Scientist: The target is a bacterial ester cyclase: MSAEENKVAVRRFIDEVFVKGNADAVDKLVTHDFTPHSWGTMPSGAEPLKRATRRVHAGVTDVRMKIEDMIAEDEKVAVRLTAHGTHQGEFMGLPASGKAYTISETHIFHMRDGKIAGHWRDADMLGMMQQLGALPAPKGH

The starting minibinder is: MSDDNLSVRDYVTKMLDEAEGFDADFDDDDPIDKQLEIMRELFNQAGFSDDDFDALKEEFDEDSDDDDDSKLEAMFKFAFKLVSEIMKKYD

A model of the two together, with the target as the first chain:
């Protein structure tokens, strides 16, 4: 698959899975042995990713992601994005706050045969929890 | 990157990220022990002893009943407790 075809596949994954929360799309977009490299306890495969997708979207609404940069070479796609959501349900054990967040995220996708086989993520989780009021913000916030 | 170069923000973010990704499927595995191991390692890297971790884990043990929902809730509470201790240490 070309770098451009891999970028298209990653855009579709971000839209269908991350933004829309369409867990059923996961089977079409990832390999059967999909590996979530950044989460040490999550098993390989599509089903754990579907469960995570459902958990996030049960607690967070109005999910939007703006792709700031996308670079592809060989079997890798790197994405820098800005993520937005609203904490409208229980999320990570936190009762709904009604607060919104805006954070940066960096993702690396390993591509195989036009599908996602592996995924690394770095997200500003501290910034998110501070914006939701779950952890103290720095002075001047 | 060396673990010695991680900032407070990095330890806290890694702890929160691992908690978000926790999958409590208990069919043939117990991911709780694996998650606790990861959280212990991060807490140690942030400058806390195993004794510090074990003392805080007592509350998790009390909160973690036999059902899956209580175990998941206890895990989130524990992760936030560890994060709070890291932030206080370096505040």
């Amino acid at each position: 698959m070309s770098a451009e075809e891999n970028k298209v596949a990653v855009r579709r994954f971000i839209d269908e899975v991350f933004v829309k929360g369409n867990a059923d799309a996961v089977d079409k977009l990832v390999t059967h042995d999909f590996t979530p490299h950044s989460w040490g306890t999550m098993p390989s495969g599509a089903e754990p990713l579907k469960r995570a997708t459902r958990r996030v979207h049960a607690g967070v609404t109005d999910v939007r992601m703006k792709i700031e940069d996308m670079i592809a070479e060989d079997e890798k796609v790197a994405v820098r994005l800005t993520a937005h959501g609203t904490h409208q349900g229980e999320f990570m054990g936190l009762p709904a706050s009604g607060k919104a967040y805006t954070i940066s995220e960096t993702h690396i996708f390993h591509m195989r045969d036009g599908k996602i086989a592996g995924h690394w993520r770095d997200a500003d989780m501290l910034g998110m929890m501070q914006q939701l009021g779950a952890l103290p913000a720095p002075k001047g916030h | 990157m060396s673990d010695d170069n991680l900032s407070v923000r990095d330890y806290v973010t890694k702890m929160l990220d691992e908690a978000e990704g926790f999958d409590a499927d208990f069919d043939d595995d117990d991911p709780i022990d694996k998650q606790l191991e990861i959280m212990r390692e991060l807490f140690n890297q942030a400058g806390f002893s195993d004794d510090d971790f074990d003392a805080l884990k007592e509350e998790f043990d009390e909160d973690s009943d036999d059902d899956d929902d209580s175990k998941l809730e206890a895990m989130f509470k524990f992760a936030f407790k560890l994060v709070s201790e890291i932030m206080k240490k370096y505040d």

Where do they meet?

Colleague: Binder helices 1 and 4 face a hydrophobic patch that includes target F91, M92, M125, L126, M129 and L135, with target R121 and D124 nearby. The loop after helix 1 and part of helix 2 meet target residues 39 to 43, R51 and R55. All structures and binding outcomes here are computed, not measured.

Scientist: Binder Q35 in helix 2 hydrogen-bonds to target T41, while the terminal D91 has no lasting contact. Is Q35M/D91N predicted to weaken binding?

Colleague: Yes, greatly, and no reliable pose emerges. Methionine cannot replace the amide's hydrogen bond, which may matter, though D91N could contribute too.

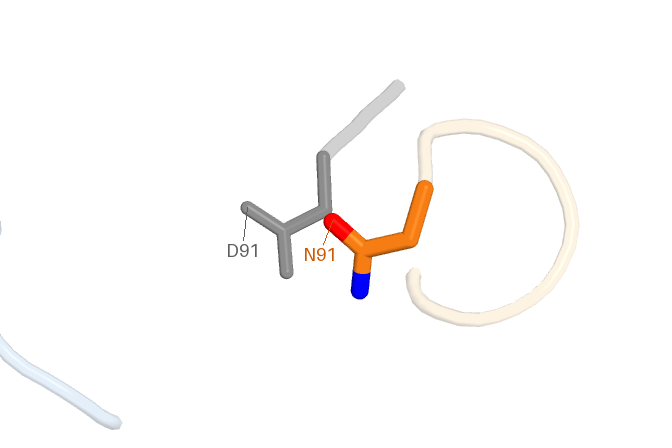
Binder D91N overlaid on the earlier pose, old side chain gray and new orange, with no target residue near enough to appear in blue. These views use one predicted model apiece and draw its polar contacts as dashes; only those that persist from model to model count as bonds in the text.

Scientist: Binder T13 in helix 1 grazes target A123, M125 and L126, and G21 brushes target W39, T41, M42 and R55. Does T13N/G21P hold on more tightly in the model?

Colleague: Seemingly not; its grip loosens. N13 hydrogen-bonds to the backbone of target M125 and L126, but binder E20 trades target R121 for R55 and leaves M92 and M125. A rigid proline may distort the end of helix 1.

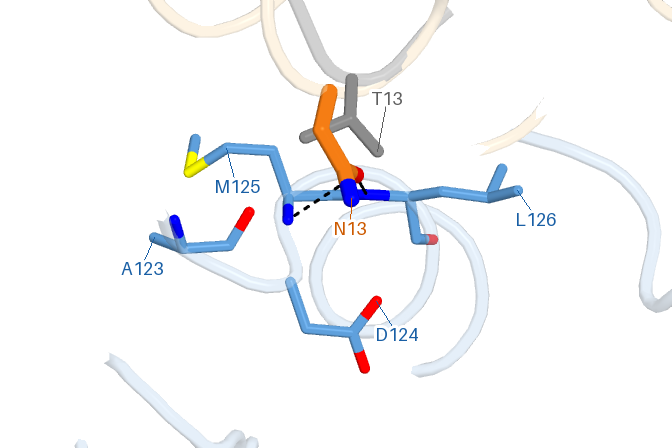
Binder T13N with target A123, D124, M125 and L126.

Scientist: Binder E20 lies against target F91, M92 and M125 and salt-bridges R121. M87 in helix 4 touches target L126, L135 and P136. Should E20F/M87F bind worse than the incumbent?

Colleague: Yes, worse by prediction. F20 additionally reaches target W39 and V56 but cannot form the salt bridge, and F87 loses target P136. Extra hydrophobic contact may not repay the lost charge pairing.

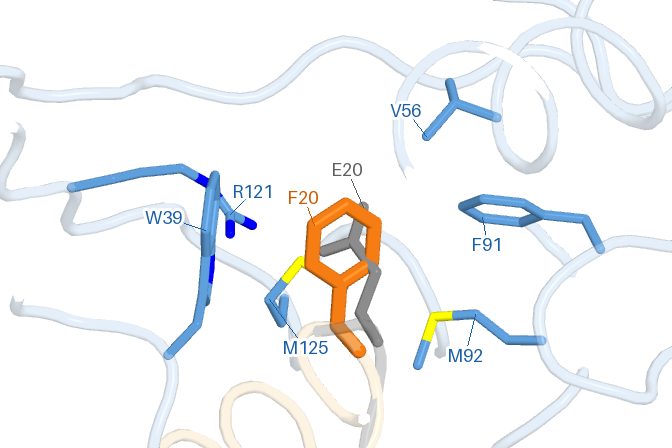
Binder E20F with target W39, V56, F91, M92, R121 and M125.

Scientist: Binder F80 in helix 4 rests on target L94, M129 and L135. Would changing it along with that glutamate, as E20R/F80M, be a gain or a loss?

Colleague: A large predicted loss. R20 puts a positive charge beside target R121, and M80 picks up target A134 but leaves L94. Repulsion and the missing ring are both plausible causes.

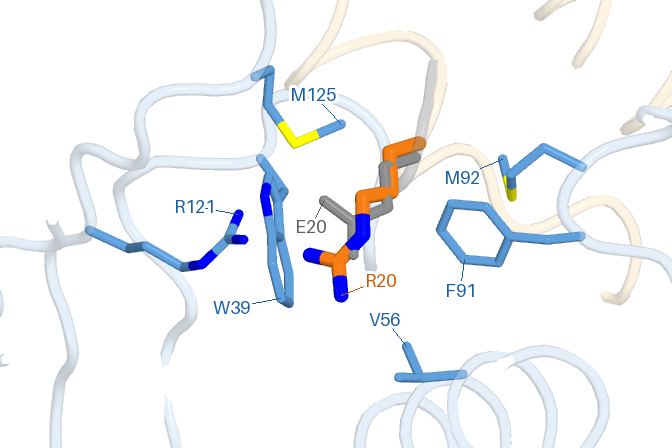
Binder E20R with target W39, V56, F91, M92, R121 and M125.

Scientist: Binder D25 in the loop salt-bridges target R51, and S84 in helix 4 just reaches target L135. State whether D25W/S84V is favourable or unfavourable.

Colleague: Strongly unfavourable in the prediction, with no dependable placement. Tryptophan replaces a small acid with a bulky neutral ring, which may not suit this loop, but the valine's share is unknown.

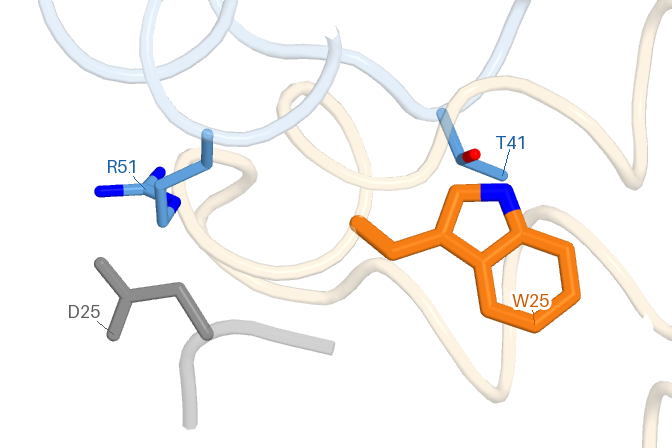
Binder D25W overlaid on the earlier pose, with target T41 and R51.

Scientist: Binder L16 in helix 1 nestles against target M125 and M129, and the backbone of loop residue F22 hydrogen-bonds to target R55. Does L16K/F22E give the target a stronger partner?

Colleague: No, a far weaker one is predicted, and its position is uncertain. Both substitutions put charges in place of hydrophobic groups, and burying lysine against methionines is probably costly.

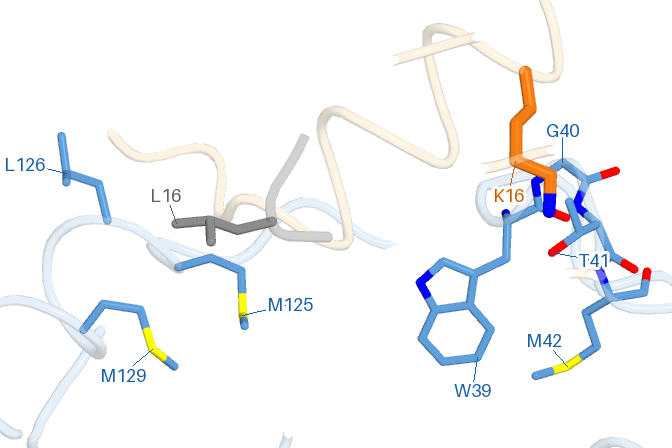
Binder L16K overlaid on the earlier pose, with target W39, G40, T41, M42, M125, L126 and M129.

Scientist: Binder D23 in the loop touches target P43 and salt-bridges R51, and M87 lies by target L126, L135 and P136. Does D23W/M87I weaken modelled binding?

Colleague: Yes, it does. W23 moves to target R55, V56, E90, F91 and M92, while I87 only skims its neighbours. Binder D17 also loses its salt bridge to target R121. The new contacts seem to come at the expense of established ones.

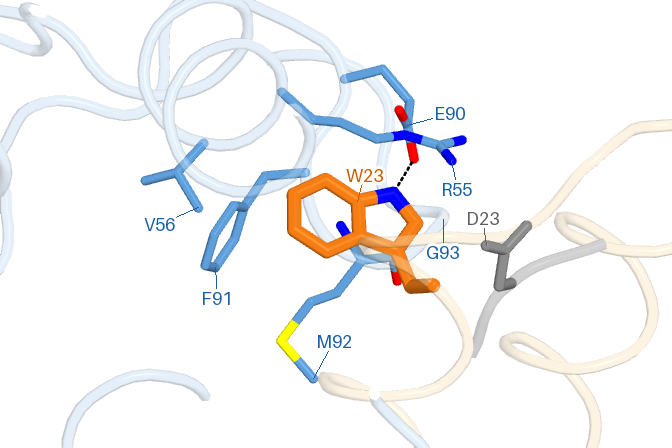
Binder D23W, with the old binder overlaid on the new pose, beside target R55, V56, E90, F91, M92 and G93.

Scientist: Binder R9 in helix 1 salt-bridges target D124 and leans on L126, while V83 in helix 4 touches target L135. Does R9I/V83M grip more tightly?

Colleague: Seemingly not; its predicted grip loosens sharply. M83 keeps target L135, but I9 has no stable partner, and binder V12, D17 and E18 also lose contacts. Arginine's charge and reach may anchor this end of the helix.

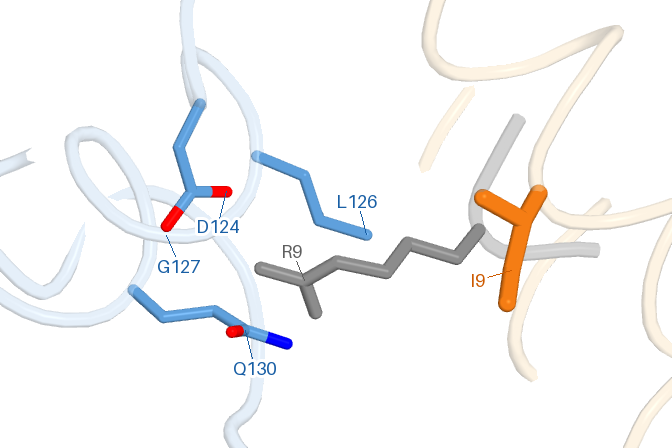
Binder R9I with target D124, L126, G127 and Q130.

Scientist: Binder K34 in helix 2 grazes target T41, and F76 in helix 4 covers target M92 and G93. For deciding what to keep, should K34R/F76K bind worse than the incumbent?

Colleague: Yes, it is expected to. R34 remains peripheral, while K76 keeps target M92, loses G93 and approaches the positive R55. A neutral ring probably suits that spot better.

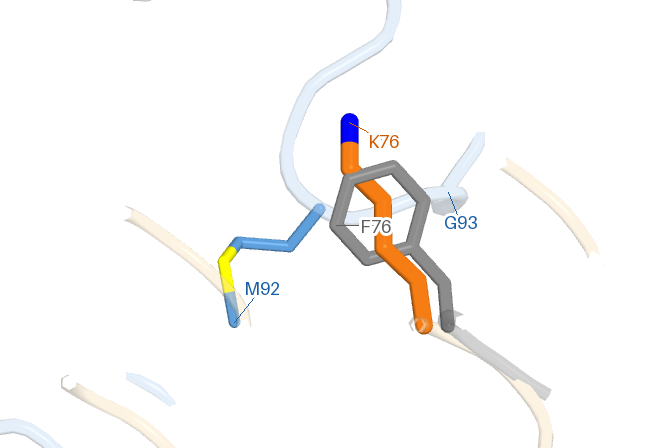
Binder F76K with target M92 and G93.

Scientist: Binder G21 lightly touches the target's W39 loop, and F22 bonds through its backbone to target R55. Is G21E/F22E a gain or a loss?

Colleague: A heavy computed loss, without a trustworthy pose. Both replacements for G21 appear in poorer variants, so the turn may need glycine's small size or flexibility, although F22E could explain this result alone.

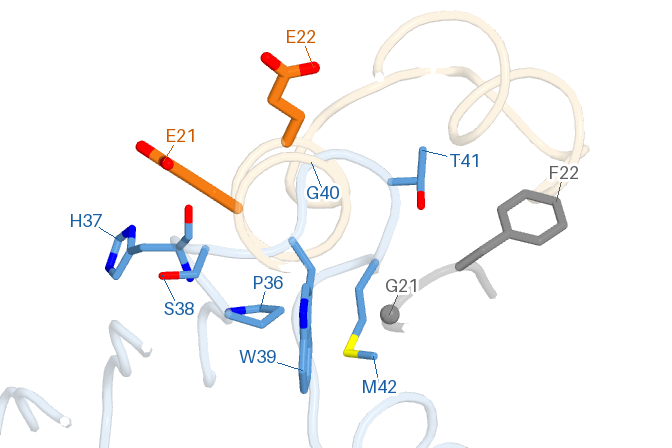
Binder G21E/F22E overlaid on the earlier pose, with target P36, H37, S38, W39, G40, T41 and M42.

Scientist: With binder F22 bonding to target R55 and K34 skimming target T41, is F22I/K34H favourable or unfavourable?

Colleague: Very unfavourable, as modelled. I22 keeps the backbone hydrogen bond and H34 settles against target T41, so the contacts don't explain it. Every variant lacking F22 fares badly; perhaps its ring supports the binder's own loop.

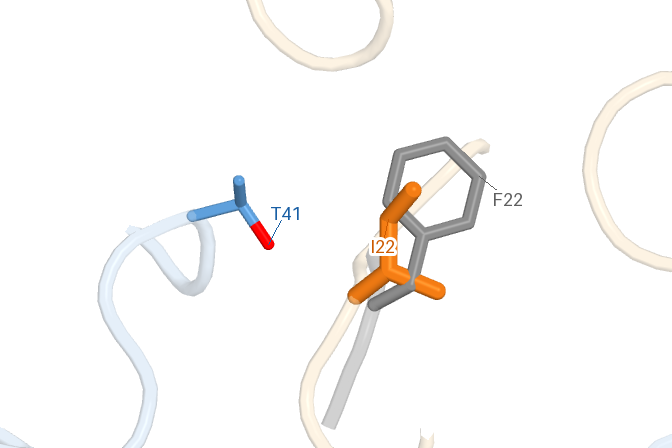
Binder F22I with target T41.

Scientist: Binder V12 in helix 1 touches target L126, and F80 sits on target L94, M129 and L135. Does V12I/F80L make a stronger partner?

Colleague: No, a weaker one in the model. Both keep their neighbours, but binder F22 loses its bond to target R55, and binder F76 leaves target G93. Even conservative changes of shape may shift how the helices sit.

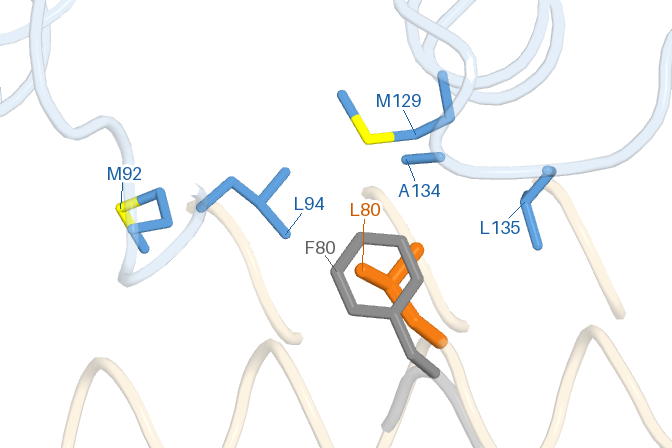
Binder F80L with target M92, L94, M129, A134 and L135.

Scientist: Binder T13 only grazes target A123, M125 and L126, and M87 meets target L126, L135 and P136. Does T13N/M87L weaken binding?

Colleague: No, it is predicted to strengthen it, and this variant becomes the incumbent. N13 lies against target D124 and hydrogen-bonds to the backbone of M125 and L126. L87 keeps target L126 and L135, though binder D25 lets go of target R51. The amide plausibly satisfies exposed backbone groups, which points to proline as the earlier problem in T13N/G21P, but neither substitution here is isolated.

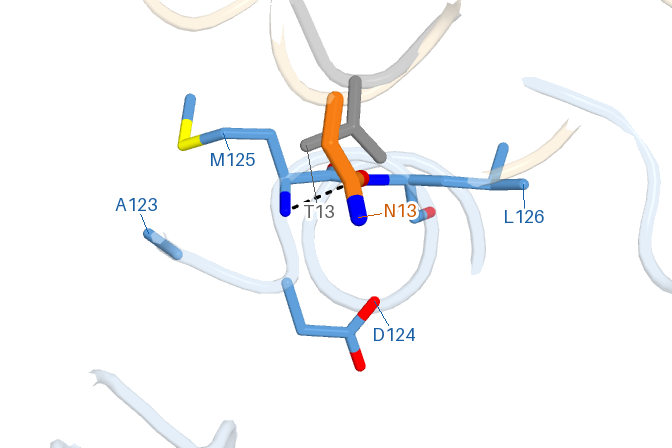
Binder T13N with target A123, D124, M125 and L126.

Scientist: Neither binder D28 in the loop nor L56 in helix 3 has a persistent target contact. Does adding D28Q/L56A tighten the hold?

Colleague: Seemingly not; the predicted hold is far looser, and the pose is unreliable. Interface contacts offer no explanation. Trimming leucine to alanine might undermine the binder's own core.

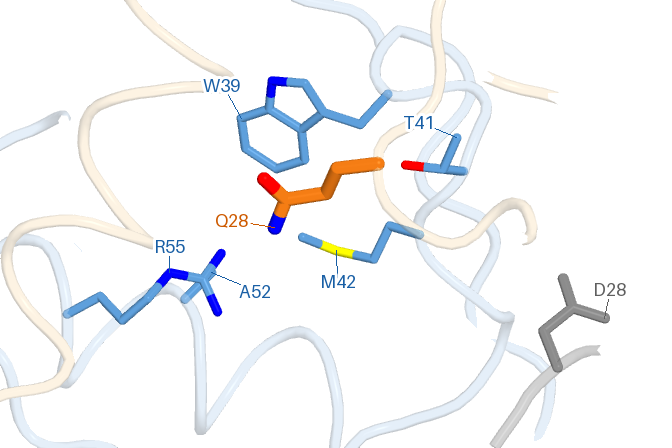
Binder D28Q overlaid on the earlier pose, with target W39, T41, M42, A52 and R55.

Scientist: Binder S84 brushes target L135, and D91 has no regular partner. Should S84R/D91N bind worse than the incumbent?

Colleague: Yes, far worse by prediction, with no convincing pose. Arginine may fit poorly beside that leucine. However, both S84 variants and both D91N variants fare badly, so the cause remains open.

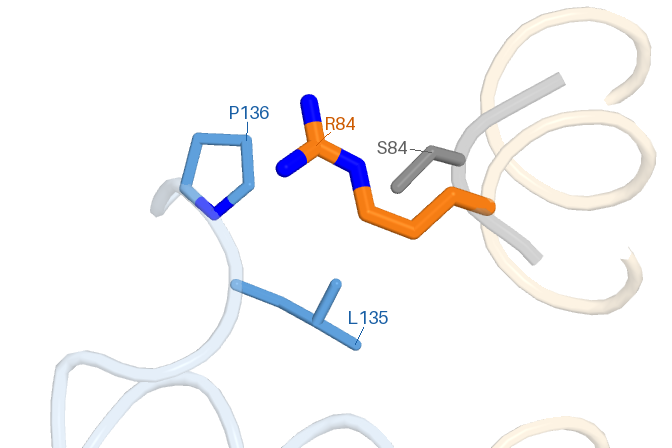
Binder S84R overlaid on the earlier pose, with target L135 and P136.

Scientist: Binder D17 in helix 1 hydrogen-bonds to target W39 and salt-bridges R121, while D28 makes no lasting contact. Would D17Q/D28Q be a gain or a loss?

Colleague: A predicted gain, so it becomes the incumbent, with T13N/M87L retained. Q17 keeps a backbone hydrogen bond to target W39, lies against W39 and R121, and hydrogen-bonds to R121's side chain and backbone. Q28 bonds to target T41's backbone, and binder D25 regains target R51. The longer amides may reach partners that aspartate cannot, though the credit cannot be divided. This also makes L56A the likelier culprit in D28Q/L56A.

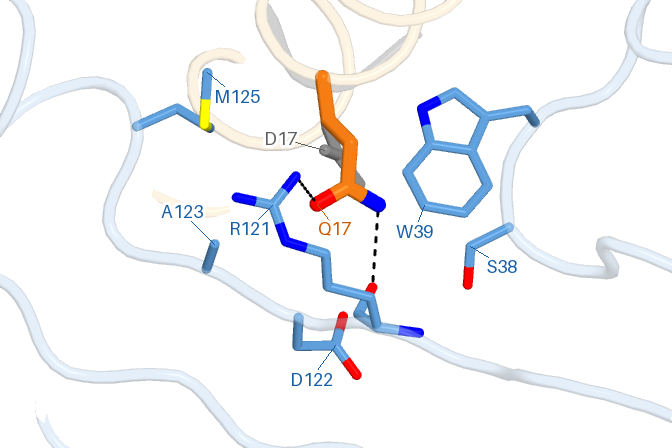
Binder D17Q with target S38, W39, R121, D122, A123 and M125.

Scientist: Binder V12 touches target L126, and I38 in helix 2 rests on target G40. State whether V12Y/I38P is favourable or unfavourable.

Colleague: Markedly unfavourable in the model. Y12 stays on target L126 and P38 touches target G40 and T41, but binder D23 and D25 both lose their salt bridges to target R51. Proline may disrupt helix 2, or tyrosine may crowd helix 1.

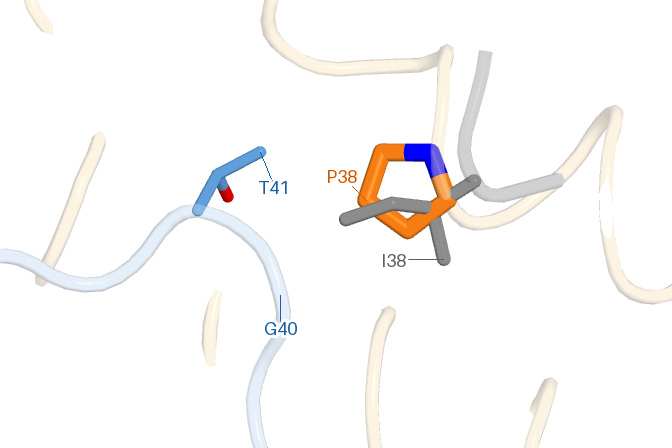
Binder I38P with target G40 and T41.

Scientist: Which design comes out best overall?

Colleague: The one carrying T13N/D17Q/D28Q/M87L, which has a confidently modelled interface and is predicted to bind better than the start: MSDDNLSVRDYVNKMLQEAEGFDADFDQDDPIDKQLEIMRELFNQAGFSDDDFDALKEEFDEDSDDDDDSKLEAMFKFAFKLVSEILKKYD

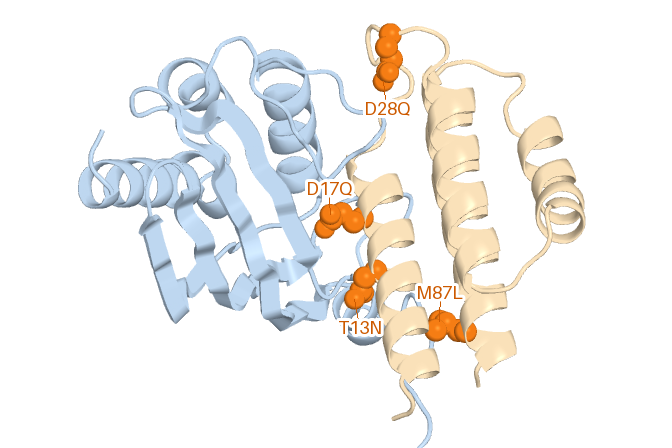
The final complex, target pale blue and binder pale orange, with side chains that differ from the start as orange spheres.

Scientist: What does this target want from a binder?

Colleague: Since substitutions come in pairs, preferences at single positions are inferences. The predictions favour hydrophobic binder residues V12, L16, F76, F80, V83 and L87 over the target patch running from M92 and L94 to M125, L126, M129 and L135. Around it they favour complementary charges: binder R9 for target D124, E20 for target R121, and D23 and D25 for target R51. Neutral amides suit binder positions 13, 17, 28 and 35, where they hydrogen-bond to the target, often through its backbone.

They also favour keeping binder G21, F22 and L56, possibly for the binder's own shape. They disfavour prolines in the helices, charges on the hydrophobic face, positive groups near the target's arginines, and trading salt bridges for bulky rings.